Biochemist: The target is an ImmA/IrrE family metallo-endopeptidase from Corynebacterium: MLTIDNLEDLAISLGVTLCTHVGGKKGLWNTPRRAISIRRGLHPVAHLCTLAHEVGHAALGHDSAAVGWWRAKQELAANRWAARQLITIEEYAAAERVHPSLSGVAHELGVTVFMVEAWQEMYQSGTYARFLMDA

The starting nanobody, numbered sequentially, is: QVQLQESGGGLVQAGGSLRLSCAASGNTSSIDILGWYRQAPGKEREFVAAIFRGGRAFYADSVKGRFTISRDNAKNTVYLQMNSLKPEDTAVYYCASDKLRYWGQGTQVTVSS

Co-folded model of the target and the binder:
């Protein structure tokens, strides 16, 4: 199970500066400054998922100035990256077996509902299967 | 070890239907995921549908609304109901289990126009 501390360690290893802010978006990635900022006061689960998403931007070399379809493509990739870090297929399968609702699965996995949905989308796209077959 | 055996493939006209079956045997108590993959000539093997032990099903966009996956956990069998078949659905269909470790030998589905 990945923790906030593990993700912060990864961010530091990528040369990323970590800070916080008040109000606005939950998380921010600034490419020129190589900085991630997380909004103060987030529930620990929201903090974890938000941090994983922003580290995804850093790990994938995304450009924070991107707009339009390019930004949307980067957001999808960061969501998939975060989902892959936070949720293993074994963990998902175990939670899905005992929880009929999406919120129950998210609670069991210690992630947001949005993150479970991102994982499901990634699995359904065939990206995960292709990754396993190429390994 | 797990063994997977597909059946139900064949030749069908466009717009027709087929139902594929995949029976799992061996150490089946550990199987959480059963799914269908397909490979057309000259193409890479691609995801079609999968169903988890808890009943949640996933579908590739190209088959949503036309294909339905279901499973009978007591029989360790998964079914793929394929409706409104198109020539582009022509492929060898493979059953696969958890993390794609076990594969069946495949069943040919041919959709003629």
């Amino acid at each position: 199970m990945l923790t906030i501390d593990n993700l912060e360690d990864l961010a530091i290893s990528l040369g990323v500066t970590l800070c916080t802010h008040v109000g606005g978006k939950k998380g921010l990635w600034n490419t020129p400054r190589r900085a991630i900022s997380i909004r103060r006061g987030l529930h620990p689960v929201a903090h974890l998922c938000t941090l994983a998403h922003e580290v995804g931007h850093a790990a994938l070399g995304h450009d924070s100035a991107a707009v339009g379809w390019w930004r949307a493509k980067q957001e999808l990739a960061a969501n998939r990256w975060a989902a892959r870090q936070l949720i293993t297929i074994e963990e998902y399968a175990a939670a899905e077996r005992v929880h009929p609702s999406l919120s129950g699965v998210a609670h069991e996995l210690g992630v947001t509902v949005f993150m479970v949905e991102a994982w499901q989308e990634m699995y359904q796209s065939g990206t995960y299967a292709r990754f396993l077959m190429d390994a | 070890q797990v063994q997977l055996q597909e059946s139900g493939g064949g030749l069908v006209q466009a717009g027709g239907s087929l139902r594929l079956s995949c029976a799992a045997s061996g150490n089946t108590s550990s199987i959480d995921i059963l799914g269908w993959y397909r490979q057309a000539p000259g193409k890479e093997r691609e995801f079609v549908a999968a169903i988890f032990r808890g009943g949640r099903a996933f579908y590739a966009d190209s088959v949503k609304g036309r294909f339905t996956i279901s499973r009978d956990n007591a029989k360790n069998t998964v079914y793929l109901q394929m409706n409104s078949l198109k020539p582009e659905d022509t492929a060898v269909y493979y059953c696969a289990s958890d993390k794609l470790r076990y594969w069946g030998q495949g069943t040919q589905v041919t959709v003629s126009s």

Structural biologist: Every structure and effect on binding here is a model's prediction, untested by experiment.

Biochemist: What does Phe52Leu do in the binder's CDR2?

Structural biologist: It is expected to hurt. Phe52 rests against the target's Tyr92, Ala93, Glu96, Trp119 and Tyr123, and leucine yields no reliable pose. This aromatic patch probably favors a broad ring.

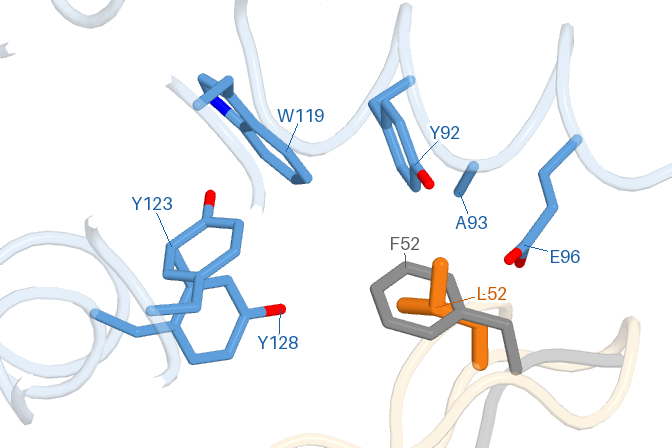
Phe52Leu near target Tyr92, Trp119 and Tyr123, with the old side chain gray, the new orange and target residues blue. Dashes in these pictures mark polar contacts in a single prediction; some don't hold up in repeat predictions, and the text doesn't count them.

Biochemist: And Phe52Ser?

Structural biologist: That should hurt too, again leaving the placement uncertain. Small, polar serine presumably cannot cover what the ring covered.

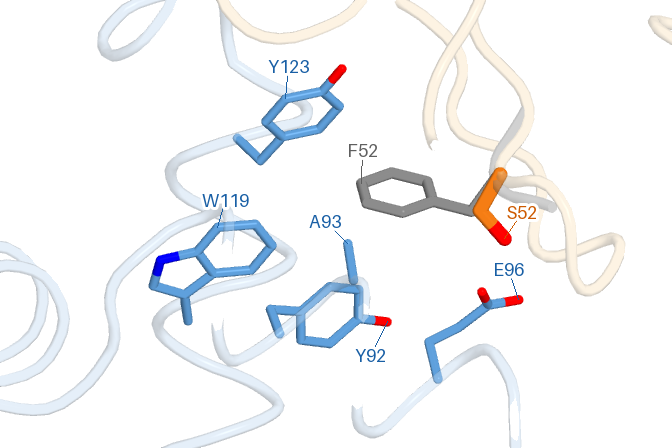
Phe52Ser, laid onto the parent's pose, near target Tyr92 and Tyr123.

Biochemist: What about Gly54Arg, in the same loop?

Structural biologist: It is expected to hurt. Gly54's backbone hydrogen-bonds to the target's Glu96, and no dependable pose emerges with arginine. The loop may need glycine's compactness or flexibility.

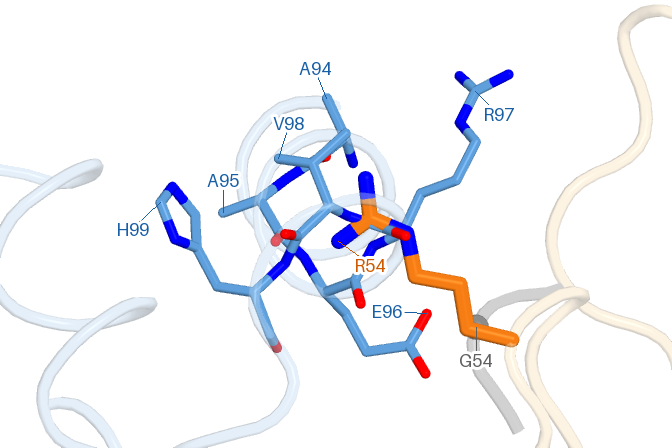
Gly54Arg, laid onto the parent's pose, near target Glu96 and Arg97.

Biochemist: How does Ile33Met + Phe52Tyr + Leu100Phe fare?

Structural biologist: The combination is expected to hurt. Besides altering Phe52, it replaces Ile33, against the target's Ile89, and Leu100, against its Ala129, Leu132 and Met133. The pose becomes uncertain, and no single change can be blamed.

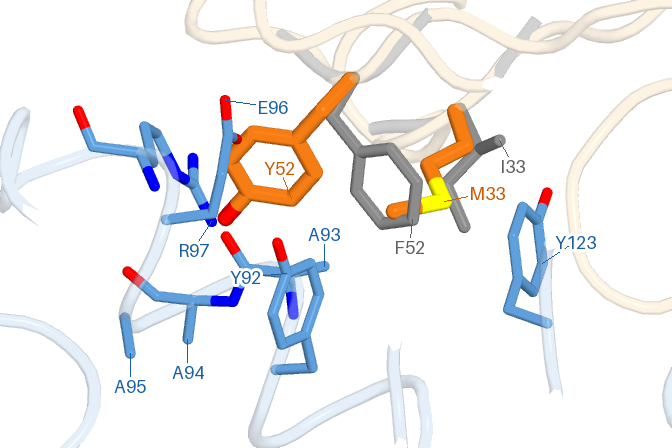
Phe52Tyr + Ile33Met, laid onto the parent's pose, near target Tyr92 and Tyr123.

Biochemist: What happens with Arg53Tyr?

Structural biologist: It is expected to help greatly, and becomes the parent for the next step. CDR2's Arg53 lies against the target's Arg97, pairing two positive charges. Tyrosine keeps the contact, probably relieving repulsion while offering a ring that suits arginine's flat charged group.

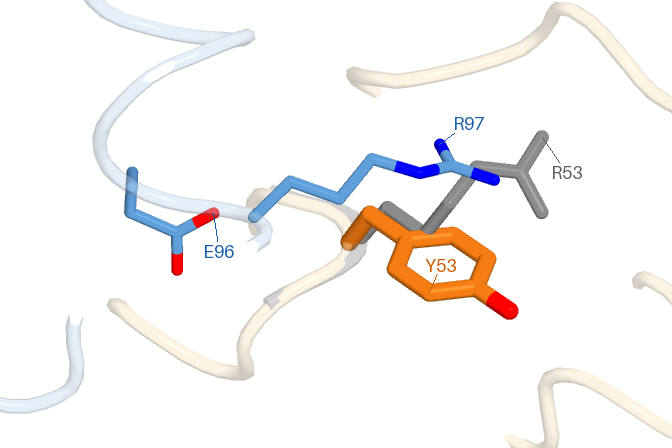
Arg53Tyr beside target Glu96 and Arg97.

Biochemist: And Phe58Ser, further along CDR2?

Structural biologist: That should hurt badly. Phe58 lies against the target's Tyr92, Gln120, Tyr123 and Gln124, while serine gives no trustworthy pose. Losing nonpolar surface is the likely cost.

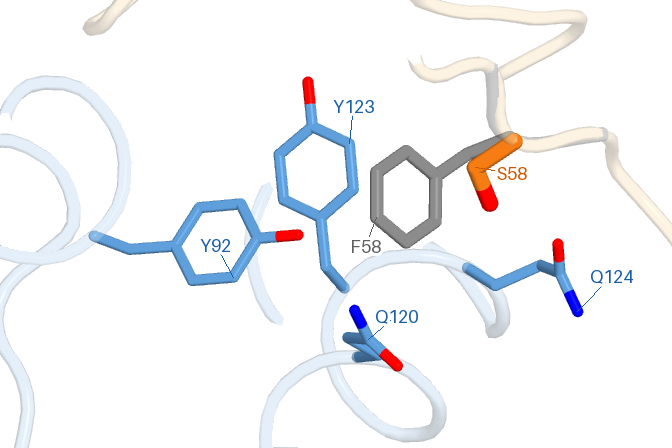
Phe58Ser, laid onto the parent's pose, near target Tyr92 and Tyr123.

Biochemist: What about Ser29Asn + Ile31Trp + Phe58Ile?

Structural biologist: Together they are expected to hurt considerably. In CDR1, Asn29 still grazes the target's Arg97, but Trp31 loses isoleucine's faint contact with it. The binder shifts, and Ile58 trades the target's Tyr92 and Gln120 for Ala129 and Leu132. The culprit is unclear.

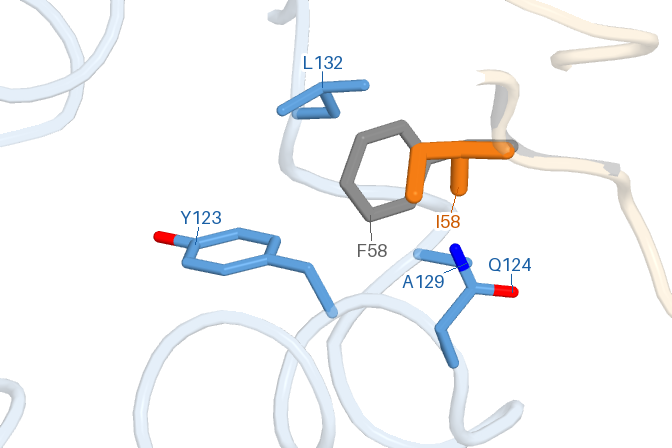
Phe58Ile near target Tyr123, Gln124, Ala129 and Leu132, with the parent laid onto the new pose.

Biochemist: How about Ser29Lys + Asp32Glu + Gly54Asp?

Structural biologist: This step should hurt severely, and gives no reliable pose. CDR1's Asp32 forms a salt bridge with the target's Arg97, which longer glutamate might misalign. Lys29 could repel that arginine, and Asp54 the target's Glu96, but these possibilities cannot be separated.

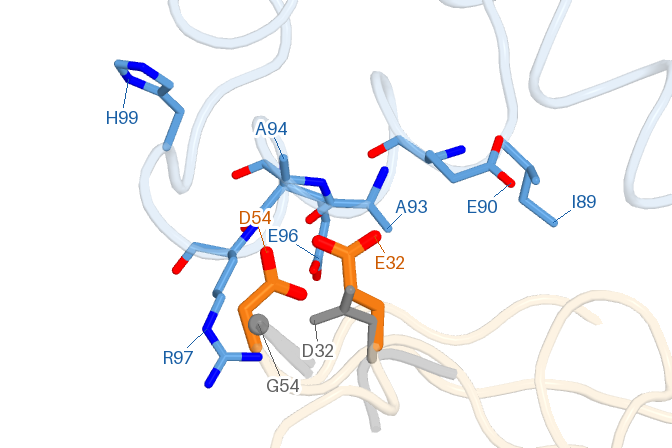
Asp32Glu + Gly54Asp, laid onto the parent's pose, near target Glu96 and Arg97.

Biochemist: What comes of Leu34Met + Tyr53Asn + Arg56Leu?

Structural biologist: Expect it to hurt substantially. The binder shifts, and Met34 newly brushes the target's Met133. Asn53 still meets the target's Arg97, without a ring. Leu56 reaches the target's Tyr92 and Gln120 but loses Arg56's backbone hydrogen bond to Glu96. Either loss could matter.

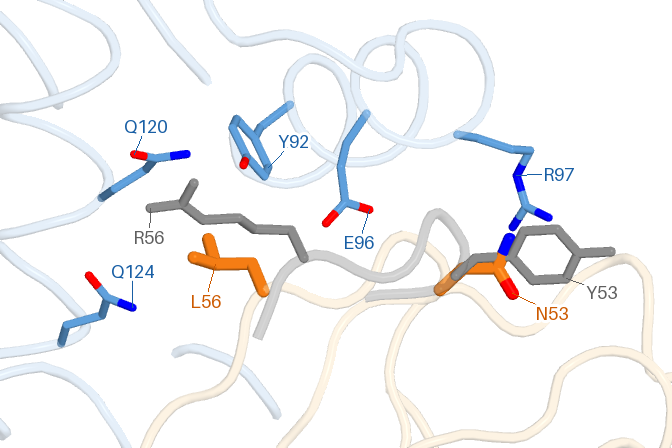
Arg56Leu + Tyr53Asn near target Tyr92, Glu96, Arg97 and Gln120.

Biochemist: And Ala50Asn + Tyr53Val + Lys99Leu?

Structural biologist: They are expected to hurt badly, with no settled pose. Ala50, against the target's Tyr123, becomes larger and polar, and position 53 loses its ring. CDR3 also gives up the charge behind Lys99's salt bridge to the target's Glu90. Any of these might contribute.

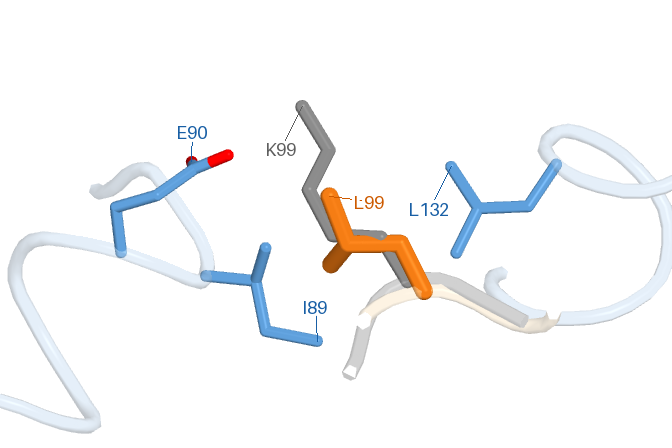
Lys99Leu, laid onto the parent's pose, near target Ile89 and Glu90.

Biochemist: What does Asp98Gln do in CDR3?

Structural biologist: It is expected to help, making this the new parent. Asp98 has no lasting target contact, and Gln98 only skims the target's Met133. The binder shifts: Ser29 gains a backbone hydrogen bond to the target's Arg97, and framework Phe47 meets its Ala129 and Arg130. The binder's Ile33, Tyr37 and Ala50 lose their old partners. Similar shifts accompany unfavorable steps, so the contacts don't fully explain the gain.

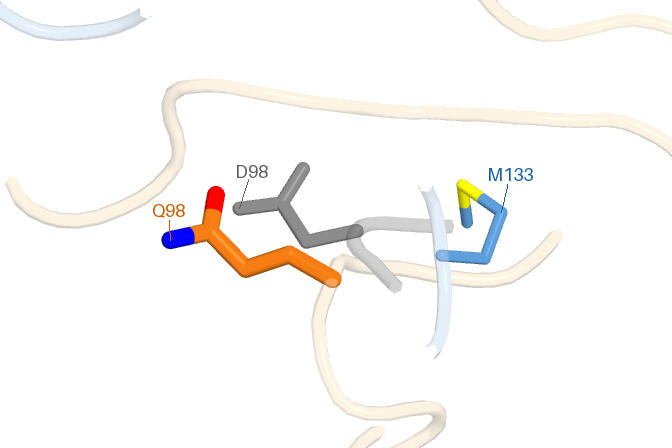
Asp98Gln beside target Met133.

Biochemist: How does Tyr59Met + Lys99His + Leu100Ile do?

Structural biologist: It should hurt heavily. Met59 gains a backbone hydrogen bond to the target's Gln124, and Ile100 adds the target's Leu132 to its Met133 contact. But His99 lies against the target's Ile89 and Glu90, without Lys99's backbone bond to Met133, and Arg56 loses a hydrogen bond to the target's Gln120. The losses may outweigh the gains.

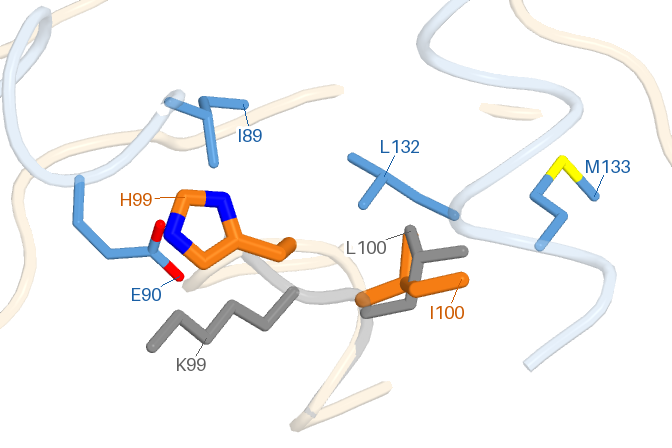
Lys99His + Leu100Ile near target Ile89, Glu90, Leu132 and Met133, with the parent laid onto the new pose.

Biochemist: And Ser29Asn alone?

Structural biologist: Little difference is expected, so the parent stays. Both residues bond to the target's Arg97 through their backbone, which may explain the tolerance.

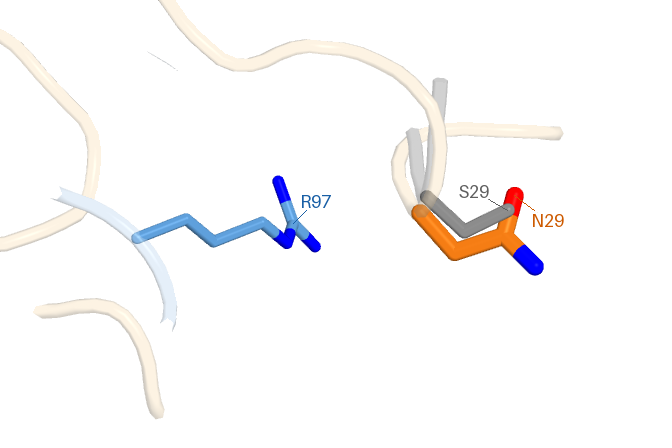
Ser29Asn beside target Arg97.

Biochemist: What about Ser29Arg + Arg56Phe + Phe58Val?

Structural biologist: This set is expected to help, and is carried forward. Phe56 keeps the backbone bond to the target's Glu96 and lies against its Tyr92, Gln120 and Gln124. Val58 stays on the target's Tyr123 and Gln124, adding Ala129 but leaving Gln120 and Leu132. Arg29 gives up serine's bond to the target's Arg97, and Phe52 leaves its Glu96. A ring at 56 may complement a smaller residue at 58, though no change is isolated.

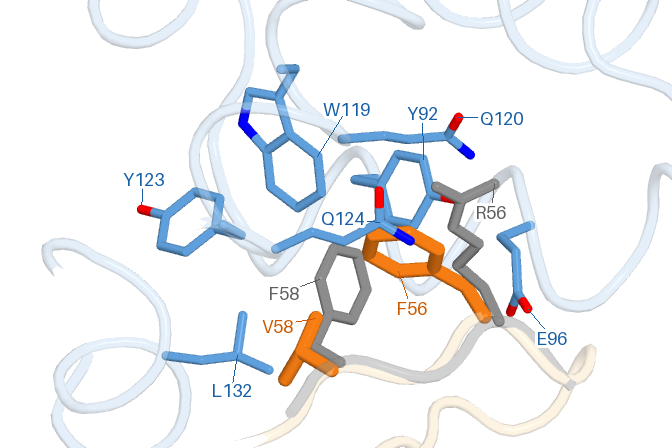
Arg56Phe + Phe58Val near target Tyr92, Glu96, Gln120, Tyr123 and Gln124.

Biochemist: What happens with Leu34Ile + Gly54Asp + Leu100Asn?

Structural biologist: That should hurt a great deal, and the placement becomes unreliable. Leu34 only brushes the target's Met133, but Leu100 rests on it, a contact polar asparagine probably suits poorly. Replacing Gly54 beside the target's Glu96 is another suspect.

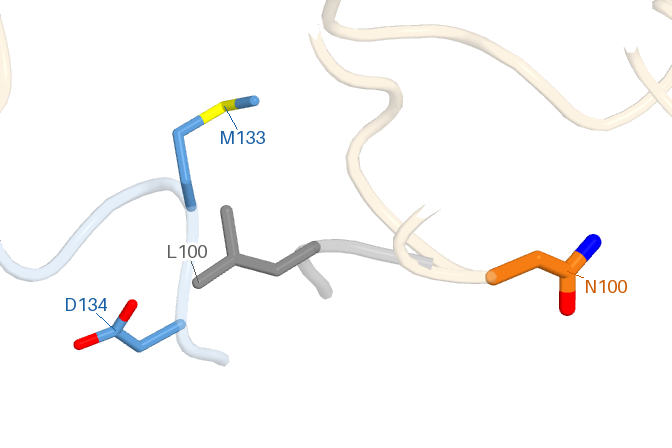
Leu100Asn, laid onto the parent's pose, near target Met133 and Asp134.

Biochemist: And Ile31Glu?

Structural biologist: It is expected to be roughly neutral, and is not kept. Glutamate, like isoleucine, scarcely reaches the target's Arg97. The binder's Arg29 now sits near that like charge, perhaps offsetting any benefit.

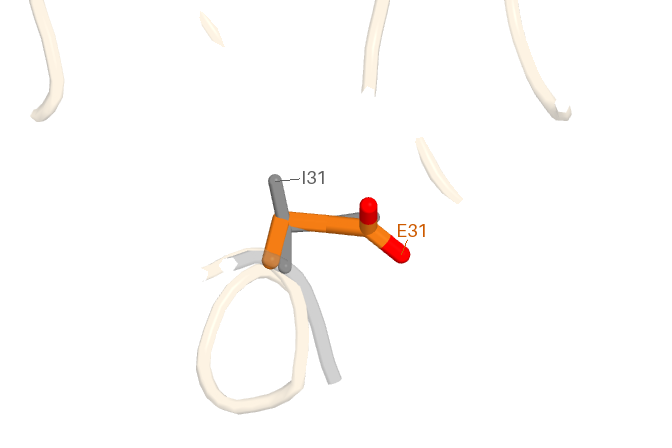
Ile31Glu, with no target residue close enough to draw.

Biochemist: What about Ala57Phe in CDR2?

Structural biologist: No real effect is expected, and the parent stands. A faint contact with the target's Gln124 becomes a backbone hydrogen bond, but the ring itself seems to add little.

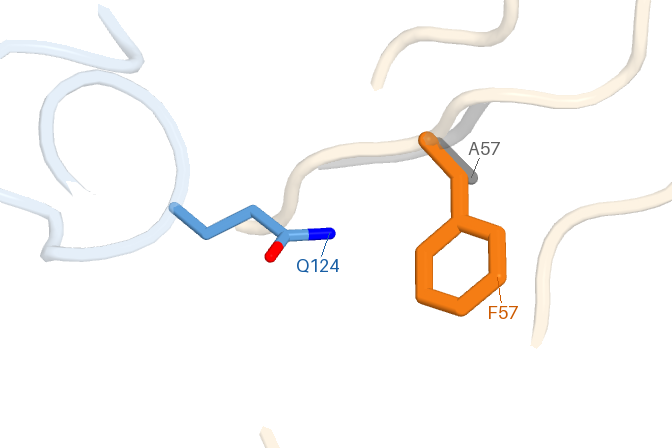
Ala57Phe beside target Gln124.

Biochemist: Which design comes out best?

Structural biologist: The one carrying Ser29Arg + Arg53Tyr + Arg56Phe + Phe58Val + Asp98Gln, predicted to be far better than the start, with a confidently modelled interface: QVQLQESGGGLVQAGGSLRLSCAASGNTRSIDILGWYRQAPGKEREFVAAIFYGGFAVYADSVKGRFTISRDNAKNTVYLQMNSLKPEDTAVYYCASQKLRYWGQGTQVTVSS

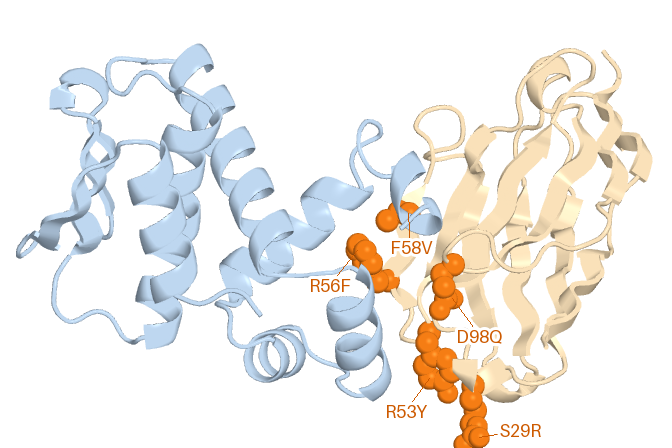
The final complex, target pale blue and binder pale orange, with changed side chains as orange spheres.

Biochemist: So what does this target want from a binder?

Structural biologist: The predictions favor nonpolar cover for its helices, led by CDR2. That means Phe52 against the target's Ile89, Tyr92, Ala93 and Leu132, and Tyr53 against its Arg97. Phe56 and Val58, favored as part of a set, cover the target's Tyr92, Gln120, Tyr123 and Gln124. The binder's Ile33, Tyr37, Phe47, Ala50 and Leu100 gather around the target's Met133.

Polar anchors complete the modelled interface. The backbones of binder residues 54 to 56 bond to the target's Glu96, while Asp32 and Lys99 form salt bridges with its Arg97 and Glu90. Neutral glutamine is preferred to aspartate at binder position 98.

The predictions argue against shrinking Phe52, putting serine at 58, placing a positive charge at 53, or giving Gly54 a charged side chain. Replacing Asp32, Lys99 or Leu100 also looks risky, though that evidence comes only from combined changes.